The starting design was a 79-residue minibinder that laid its strands and loops across a mostly helical face of the target, a bacterial lysozyme inhibitor LprI-like N-terminal domain-containing protein.

Target sequence, possibly a single domain: MIWSLLLVAMQPEGLPSCDKEKADQGIQQEMNICAANDFFIADQEMNAAWALARAKMKELDKSYADHPGPPEADLRSYFEILLSAQRAWLKYRDEHCRLDGYRARGGSLEPLLVSTCKTVLTEARTKELRELAETY

Starting binder: MIEFIRRVIRAAIEFIRNVIRRVLEALESGDDTFVGNLTYIVESEDDDDLTLKAYASFRRDDSGRVTDLTILFQLSDLQ

In silico complex, binder last:
């Protein structure tokens, strides 16, 4: 066992080791790790987009508080709705991609399907979050 | 606020235990490869959620010895 255990808080580490040449040759071990690395990167990009969308919604909340409309019953703030949507989306991503992995349930291909599914969904969500921040 | 911090600490301890348990199970099963990404969300009522994330992977060489064991934990105040 070599000293490769890392506890990292608050920052992305460098990419986990992945040999793309071996993955392209069809070595399952490397395909799974490379796909997990792709998801790790996509998830970090979504976190950056989230920060932008959050800042935009909190800006709208402050602007609304400065110039509120007529009295309203129990309406959630812009940020509260954004957060609720993100919570629901994260639950969806987890369960949907777990089911997608079940196409190869119990086999060595299962983690690859999960990671690939998560990457596709996460990249799409990043675009949605960026759109909210830029064009809302 | 003290209640939220207590929830975060409890969740972090349980999350770390769960990640380690899964890695140990994979090591004991003899799987040639292992990779997993885990996320746990501690919901906040006052602000952003706190997200616990983990990445774990390992390889085995031709003789079955484990190489390149990697476990990363991340705590983020972003999703």
């Amino acid at each position: 066992m070599i000293w490769s255990l890392l506890l990292v808080a608050m920052q992305p580490e460098g990419l986990p080791s992945c040999d793309k040449e071996k993955a392209d040759q069809g070595i399952q071990q490397e395909m799974n790790i490379c796909a997990a690395n792709d998801f790790f990167i996509a998830d970090q990009e979504m976190n950056a987009a989230w920060a932008l969308a959050r800042a935009k919604m909190k800006e709208l909340d402050k602007s609304y508080a400065d110039h509120p409309g007529p009295p309203e019953a129990d309406l959630r703030s812009y940020f509260e709705i954004l957060l609720s949507a993100q919570r629901a989306w994260l639950k969806y991503r987890d369960e949907h991609c777990r089911l997608d992995g079940y196409r190869a349930r119990g086999g060595s291909l299962e983690p690859l399907l999960v990671s690939t599914c998560k990457t596709v969904l996460t990249e799409a969500r990043t675009k949605e979050l960026r759109e909210l921040a830029e064009t809302y | 606020m003290i209640e939220f911090i207590r929830r975060v600490i409890r969740a972090a301890i349980e999350f770390i235990r769960n990640v380690i348990r899964r890695v140990l199970e994979a090591l004991e099963s003899g799987d040639d490869t292992f990779v997993g990404n885990l996320t746990y969300i501690v919901e906040s009522e006052d602000d952003d959620d706190l997200t616990l994330k983990a990445y774990a992977s390992f390889r085995r060489d031709d003789s079955g010895r484990v190489t390149d064991l990697t476990i990363l934990f991340q705590l983020s105040d972003l999703q």

Every structure and binding effect here was computed, and none was measured.

The binder's second strand set Tyr55 against target Pro16 and Ala36, flanked by salt bridges from Lys53 to target Asp43 and from Arg59 to target Glu30. An acidic binder loop faced target Arg54, Lys58 and Arg87, and the tail rested on target Trp50. All mutations below are in the binder.

## Mutant 1

With Phe58→Glu, Arg59→Leu and Thr70→Lys, computed binding fell far below that of the starting design. No reliable pose emerged. Arg59 had paired with target Glu30 and hydrogen-bonded to the backbone of target Ser17; leucine can do neither, making it the likeliest cause.

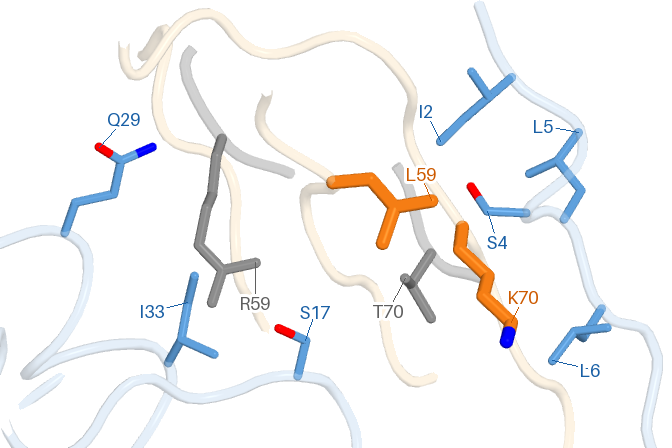
Arg59→Leu and Thr70→Lys overlaid on the earlier pose near target Ser17, Gln29 and Ile33, with old side chains gray, new ones orange and target residues blue. In every panel, a dashed line is a polar contact in that particular model; the description keeps to bonds found in a majority of the models.

## Mutant 2

Lys53→Ser with Gln79→Asn was predicted to bind worse than the start. Its placement was uncertain, but serine lacks the charge that paired with target Asp43, and the shorter asparagine might not reach target Asn47.

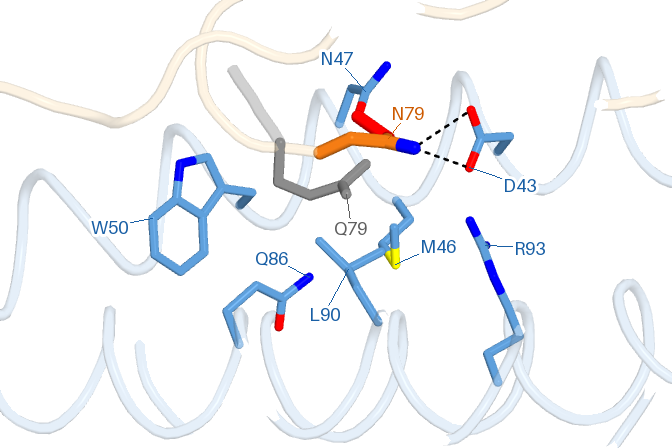
Gln79→Asn near target Asn47, Trp50, Gln86 and Leu90.

## Mutant 3

Thr33→Asn, Ser44→Asp and Gln74→Arg raised computed binding and were carried forward. Asn33 traded packing on target Gln29 for a hydrogen bond to target Asn32 and contact with target Ser108 and Pro111. Position 74, previously almost idle, now lay against target Phe40 and formed a salt bridge with target Asp43. Either gain could explain the result, whereas Asp44 only grazed target Arg87.

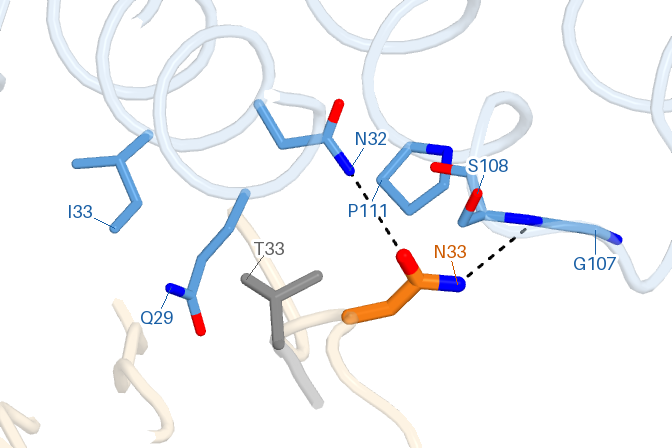
Thr33→Asn among target Gln29, Asn32, Ser108 and Pro111.

## Mutant 4

Adding Asp32→Ser, Phe58→Ile and Gln79→Asp improved predicted binding, giving the best design so far. Positions 32 and 58 stayed peripheral. Gln79 had become loosely engaged, while Asp79 made a backbone hydrogen bond to target Lys58. An acid plausibly suits that basic patch, though it was not tested alone.

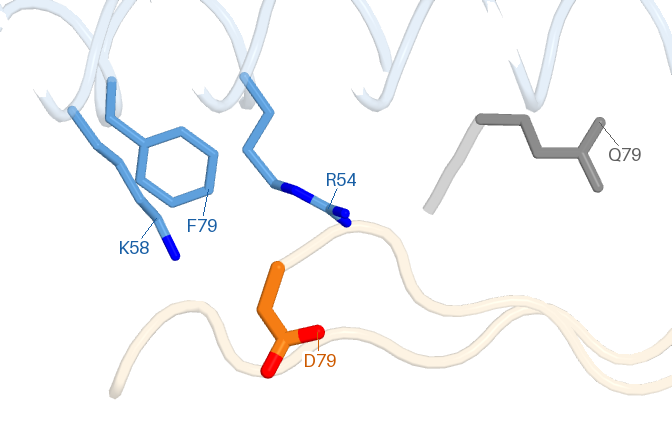
Gln79→Asp near target Arg54, Lys58 and Phe79, with the old binder overlaid on the new pose.

## Mutant 5

Computed binding dropped steeply with Tyr55→Ile, Leu75→Ala and Leu78→Phe. The pose shifted, and Ile55 kept tyrosine's packing partners but could not hydrogen-bond to target Asn37. Ala75 lost target Leu6, and Phe78 lost target Leu83 and a backbone hydrogen bond to target Trp50. Any of these losses may have contributed.

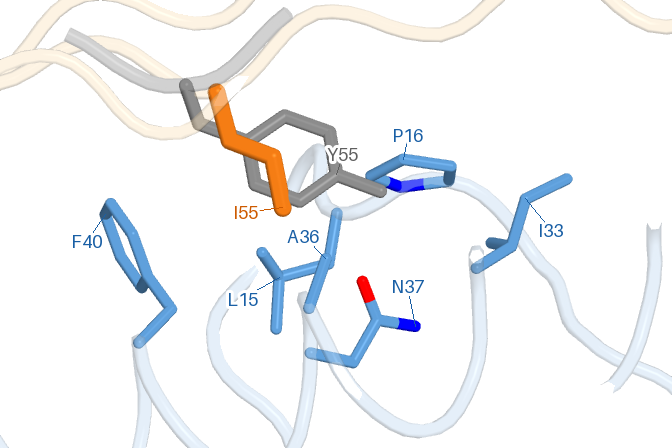
Tyr55→Ile among target Leu15, Pro16, Ala36, Asn37 and Phe40.

## Mutant 6

The combination of Ala11→Glu, Ser32→Pro and Arg74→Pro was predicted to bind worse than mutant 4. The binder moved, with position 11 still off the interface and 32 at its edge. Pro74 touched target Phe40 but gave up the salt bridge to target Asp43, and proline may also distort a strand.

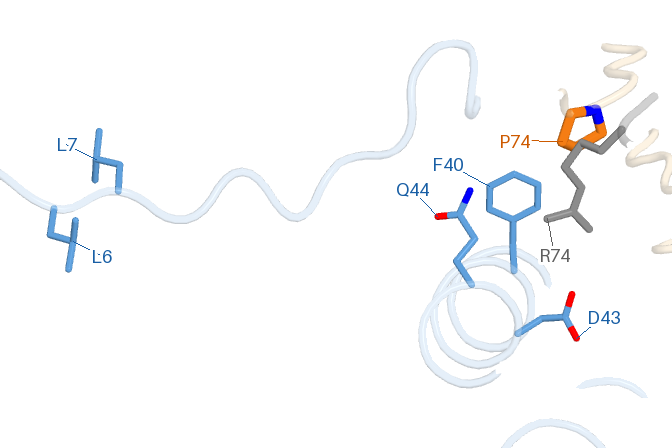
Arg74→Pro beside target Phe40, Asp43 and Gln44.

## Mutant 7

Ile41→Leu and Ser76→Asn sent computed binding up, and this became the best design so far. Position 41 moved its packing from target Leu90 to target Arg87. Where serine had only brushed target Asn47, the longer Asn76 hydrogen-bonded to it. Binder Val35, Lys53 and Tyr55 also gained packing, suggesting a snugger fit overall.

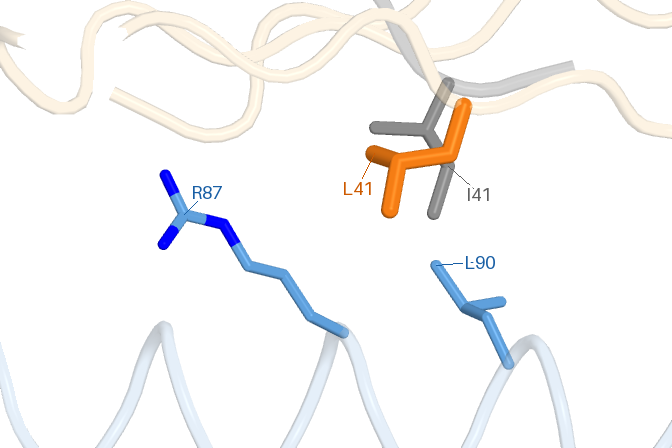
Ile41→Leu beside target Arg87 and Leu90.

## Mutant 8

Against mutant 7, Lys53→Glu, Tyr55→Phe and Leu78→Gln made predicted binding much worse. With no dependable pose, the explanation rests on the old contacts. Glu53 would face a like charge in target Asp43, Phe55 lacks the hydroxyl for target Asn37, and Gln78 would bring a polar group to target Trp50 and Leu83.

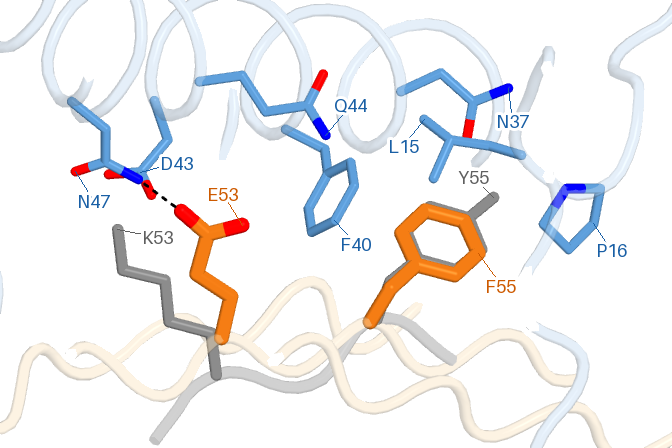
Tyr55→Phe and Lys53→Glu near target Asn37, Phe40, Asp43 and Asn47.

## Mutant 9

Asp44→Glu, Asp68→Tyr and Asn76→Leu lowered computed binding greatly. The binder could not be placed with confidence. Leucine cannot reproduce the hydrogen bond from Asn76 to target Asn47, although disturbing the backbone bond from Asp44 to target Arg87, or adding bulk near target Pro16, may also have mattered.

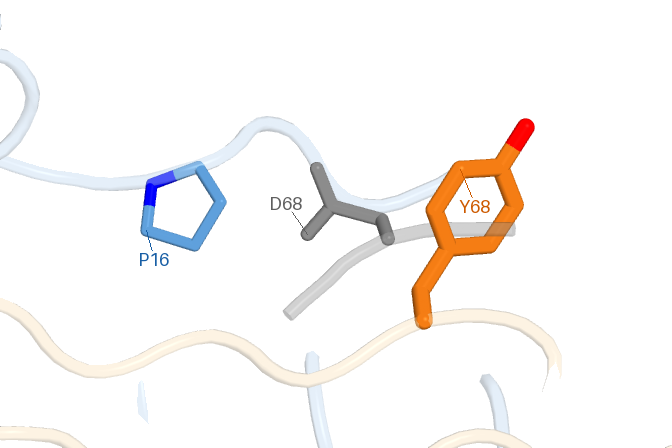
Asp68→Tyr beside target Pro16.

## Mutant 10

A mutant carrying Ser32→Gln, Glu43→Tyr and Asp47→Tyr was predicted to bind far worse. Both acids had formed salt bridges with target Arg87. Tyr43 still packed there, Tyr47 found no stable partner, and Gln32 remained marginal. Aromatic bulk seems a poor substitute for charge in this loop.

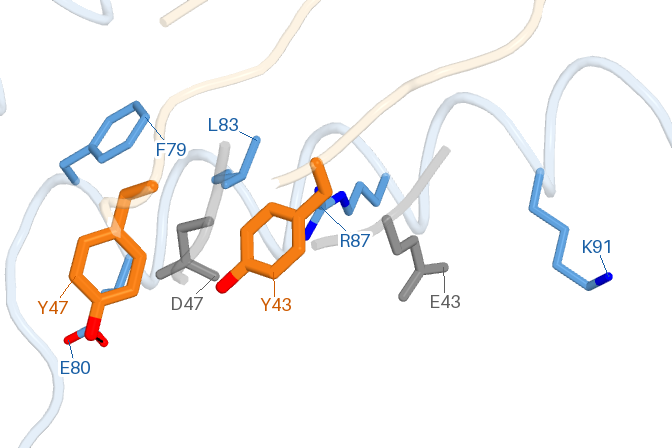
Asp47→Tyr and Glu43→Tyr near target Glu80, Leu83 and Arg87.

## Mutant 11

After Asp44→Ile, Thr51→Trp and Leu75→Met, computed binding went down sharply. Trp51 gained packing on target Asn47, Trp50 and Gln86, but the pose changed, and positions 44 and 75 lost target Arg87 and Trp3, respectively. The large ring may have won its contacts by displacing the binder.

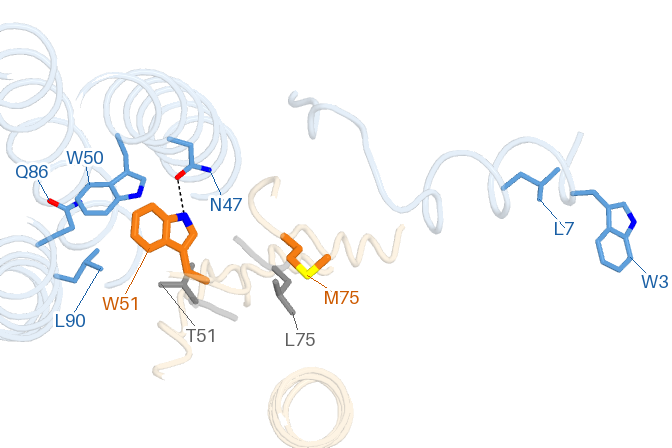
Thr51→Trp and Leu75→Met with target Trp3, Asn47, Trp50 and Gln86.

## Mutant 12

Asp47→Thr, Asp68→Phe and Leu75→Pro gave much weaker predicted binding. No trustworthy pose was found. Threonine removes a charge that had paired with target Arg87, and proline could disrupt the strand where Leu75 had met target Trp3. Asp68 had contributed little contact.

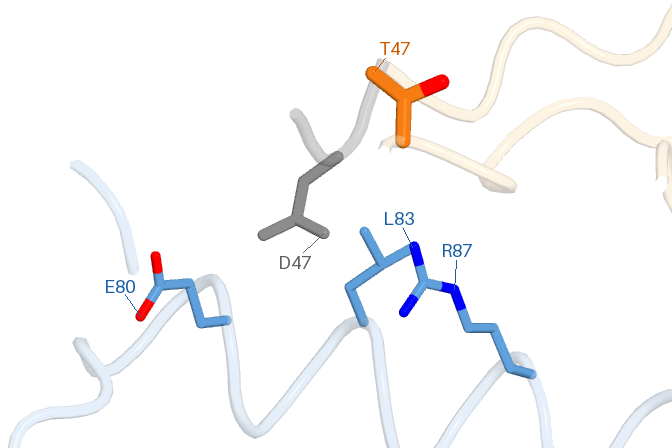
Asp47→Thr overlaid on the earlier pose, near target Glu80, Leu83 and Arg87.

## Mutant 13

With Val35→Ser, Leu75→Ile and Leu78→Ser, the design was predicted to bind far worse. Its pose was unresolved. Val35 had packed on target Asn32, Ile33 and Ala36, and Leu78 on target Trp50 and Leu83. Small, polar serines would probably cover both patches poorly.

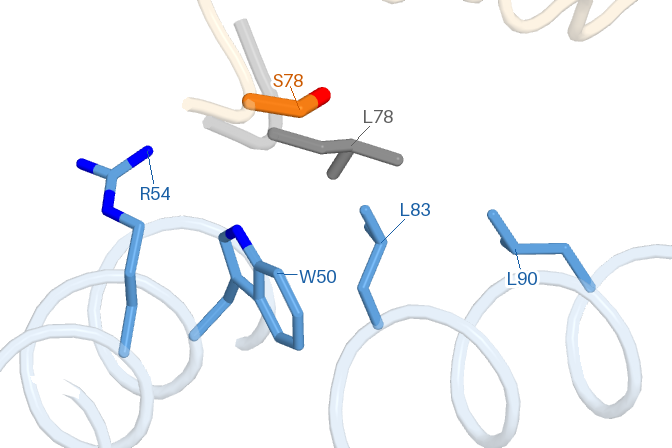
Leu78→Ser near target Trp50, Arg54 and Leu83.

## Mutant 14

Leu50→Val, Leu75→Ile and Asp77→Pro left computed binding about level, and they were not kept. Both leucine contacts with target Trp3 disappeared, as did the backbone hydrogen bond from position 77 to target Arg54. These contacts therefore look dispensable, which points toward the serines as the trouble in mutant 13.

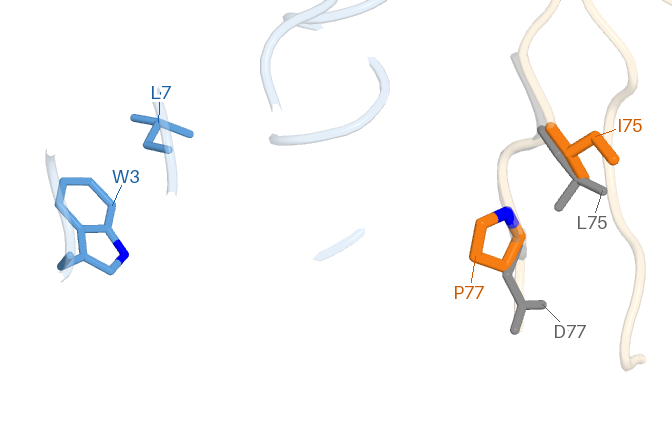
Asp77→Pro and Leu75→Ile with target Trp3 and Leu7.

## Mutant 15

Predicted binding declined with Asp47→Tyr, Arg74→His and Asn76→His. Tyr47 lost the salt bridge to target Arg87. Both histidines packed against the target, but His74 lacked the salt bridge to target Asp43 and His76 the hydrogen bond to target Asn47. Packing apparently did not compensate for the missing polar pairs.

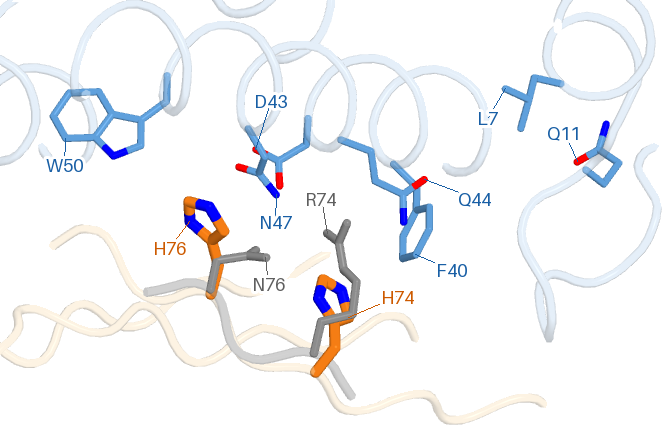
Arg74→His and Asn76→His near target Phe40, Asp43, Asn47 and Trp50.

## Mutant 16

Ile58→Arg plus Arg60→Tyr caused a large fall in computed binding. Their own contacts, around target Gln29, were unchanged and do not explain it. The binder did shift, and its Asn33 lost hydrogen bonds to target Gln29 and Asn32, so the effect may be indirect.

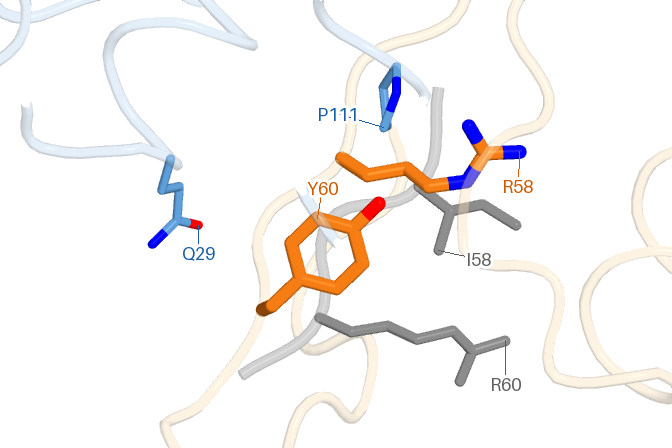
Arg60→Tyr and Ile58→Arg near target Gln29 and Pro111, with the old binder overlaid on the new pose.

## Mutant 17

The Asn33→His, Arg74→Pro and Leu75→Tyr mutant was predicted to bind much worse. His33 retained target Gln28 and Gln29 but lost target Asn32 and Ser108. Pro74 again could not pair with target Asp43, and Tyr75 left target Trp3. In the altered pose, binder Glu43 also parted from target Arg87, so the cost was probably shared.

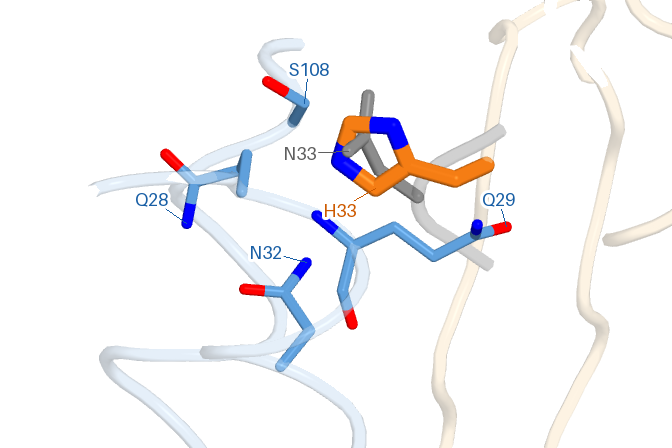
Asn33→His among target Gln28, Gln29, Asn32 and Ser108.

## Mutant 18

Asp44→Tyr, Ile58→Ser and Leu75→Met pushed computed binding far down. Tyr44 lost the backbone hydrogen bond to target Arg87, Met75 lost target Trp3, and binder Asn33 shed several contacts. These changes explain so large a drop only partly; a less acidic loop may have added to it.

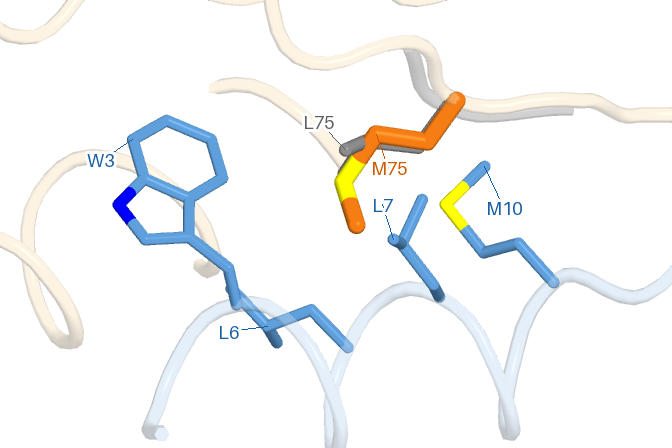
Leu75→Met near target Trp3, Leu6, Leu7 and Met10.

## Mutant 19

With Ser32→Leu and Arg74→Ile, predicted binding was far poorer. Leu32 only skimmed the target, while Ile74 kept target Phe40 but lost the salt bridge to target Asp43. The pose moved too, loosening binder Asn33. As with proline and histidine at 74, packing alone seemed insufficient, though none of these replacements was tested singly.

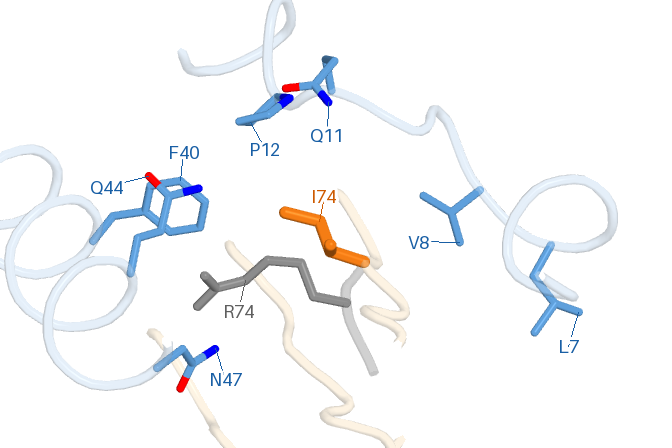
Arg74→Ile near target Phe40, Gln44 and Asn47.

## What the predictions favor

The best design overall was mutant 7, predicted to bind far better than the start and modelled with a confident interface. It carried Asp32→Ser, Thr33→Asn, Ile41→Leu, Ser44→Asp, Phe58→Ile, Gln74→Arg, Ser76→Asn and Gln79→Asp.

Final binder: MIEFIRRVIRAAIEFIRNVIRRVLEALESGDSNFVGNLTYLVEDEDDDDLTLKAYASIRRDDSGRVTDLTILFRLNDLD

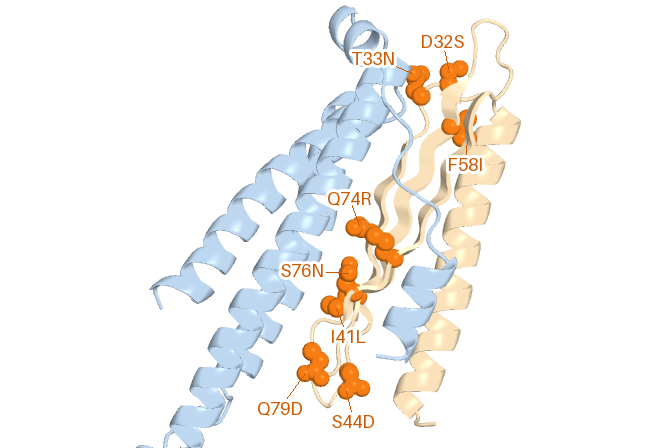
The whole final complex, with the target pale blue, the binder pale orange and side chains that differ from the start as orange spheres.

Because mutations always came in groups, individual preferences are inferences. The predictions favor matching the target's charges patch by patch. That means long, positive side chains at binder positions 53 and 74 for target Asp43, and at 59 for target Glu30. It also means acids at binder positions 43, 47 and 49 around target Arg87, with Asp44 alongside, and at 79 near target Lys58.

Between the charges, they favor side chains that fit closely and, where a partner is available, hydrogen-bond. Binder Tyr55 packs on target Leu15, Pro16, Ala36 and Phe40 while bonding to target Asn37. Compact amides suit binder position 33, facing target Gln29 and Asn32, and position 76, facing target Asn47. Aliphatic residues suit binder position 35, over target Ile33 and Ala36, and position 78, over target Trp50 and Leu83. Contact with target Trp3 appears optional.

The predictions argue against trading salt bridges or hydrogen bonds for plain bulk, making binder positions 35 and 78 polar, putting proline at 74, or adding large side chains that may unseat the binder's strands.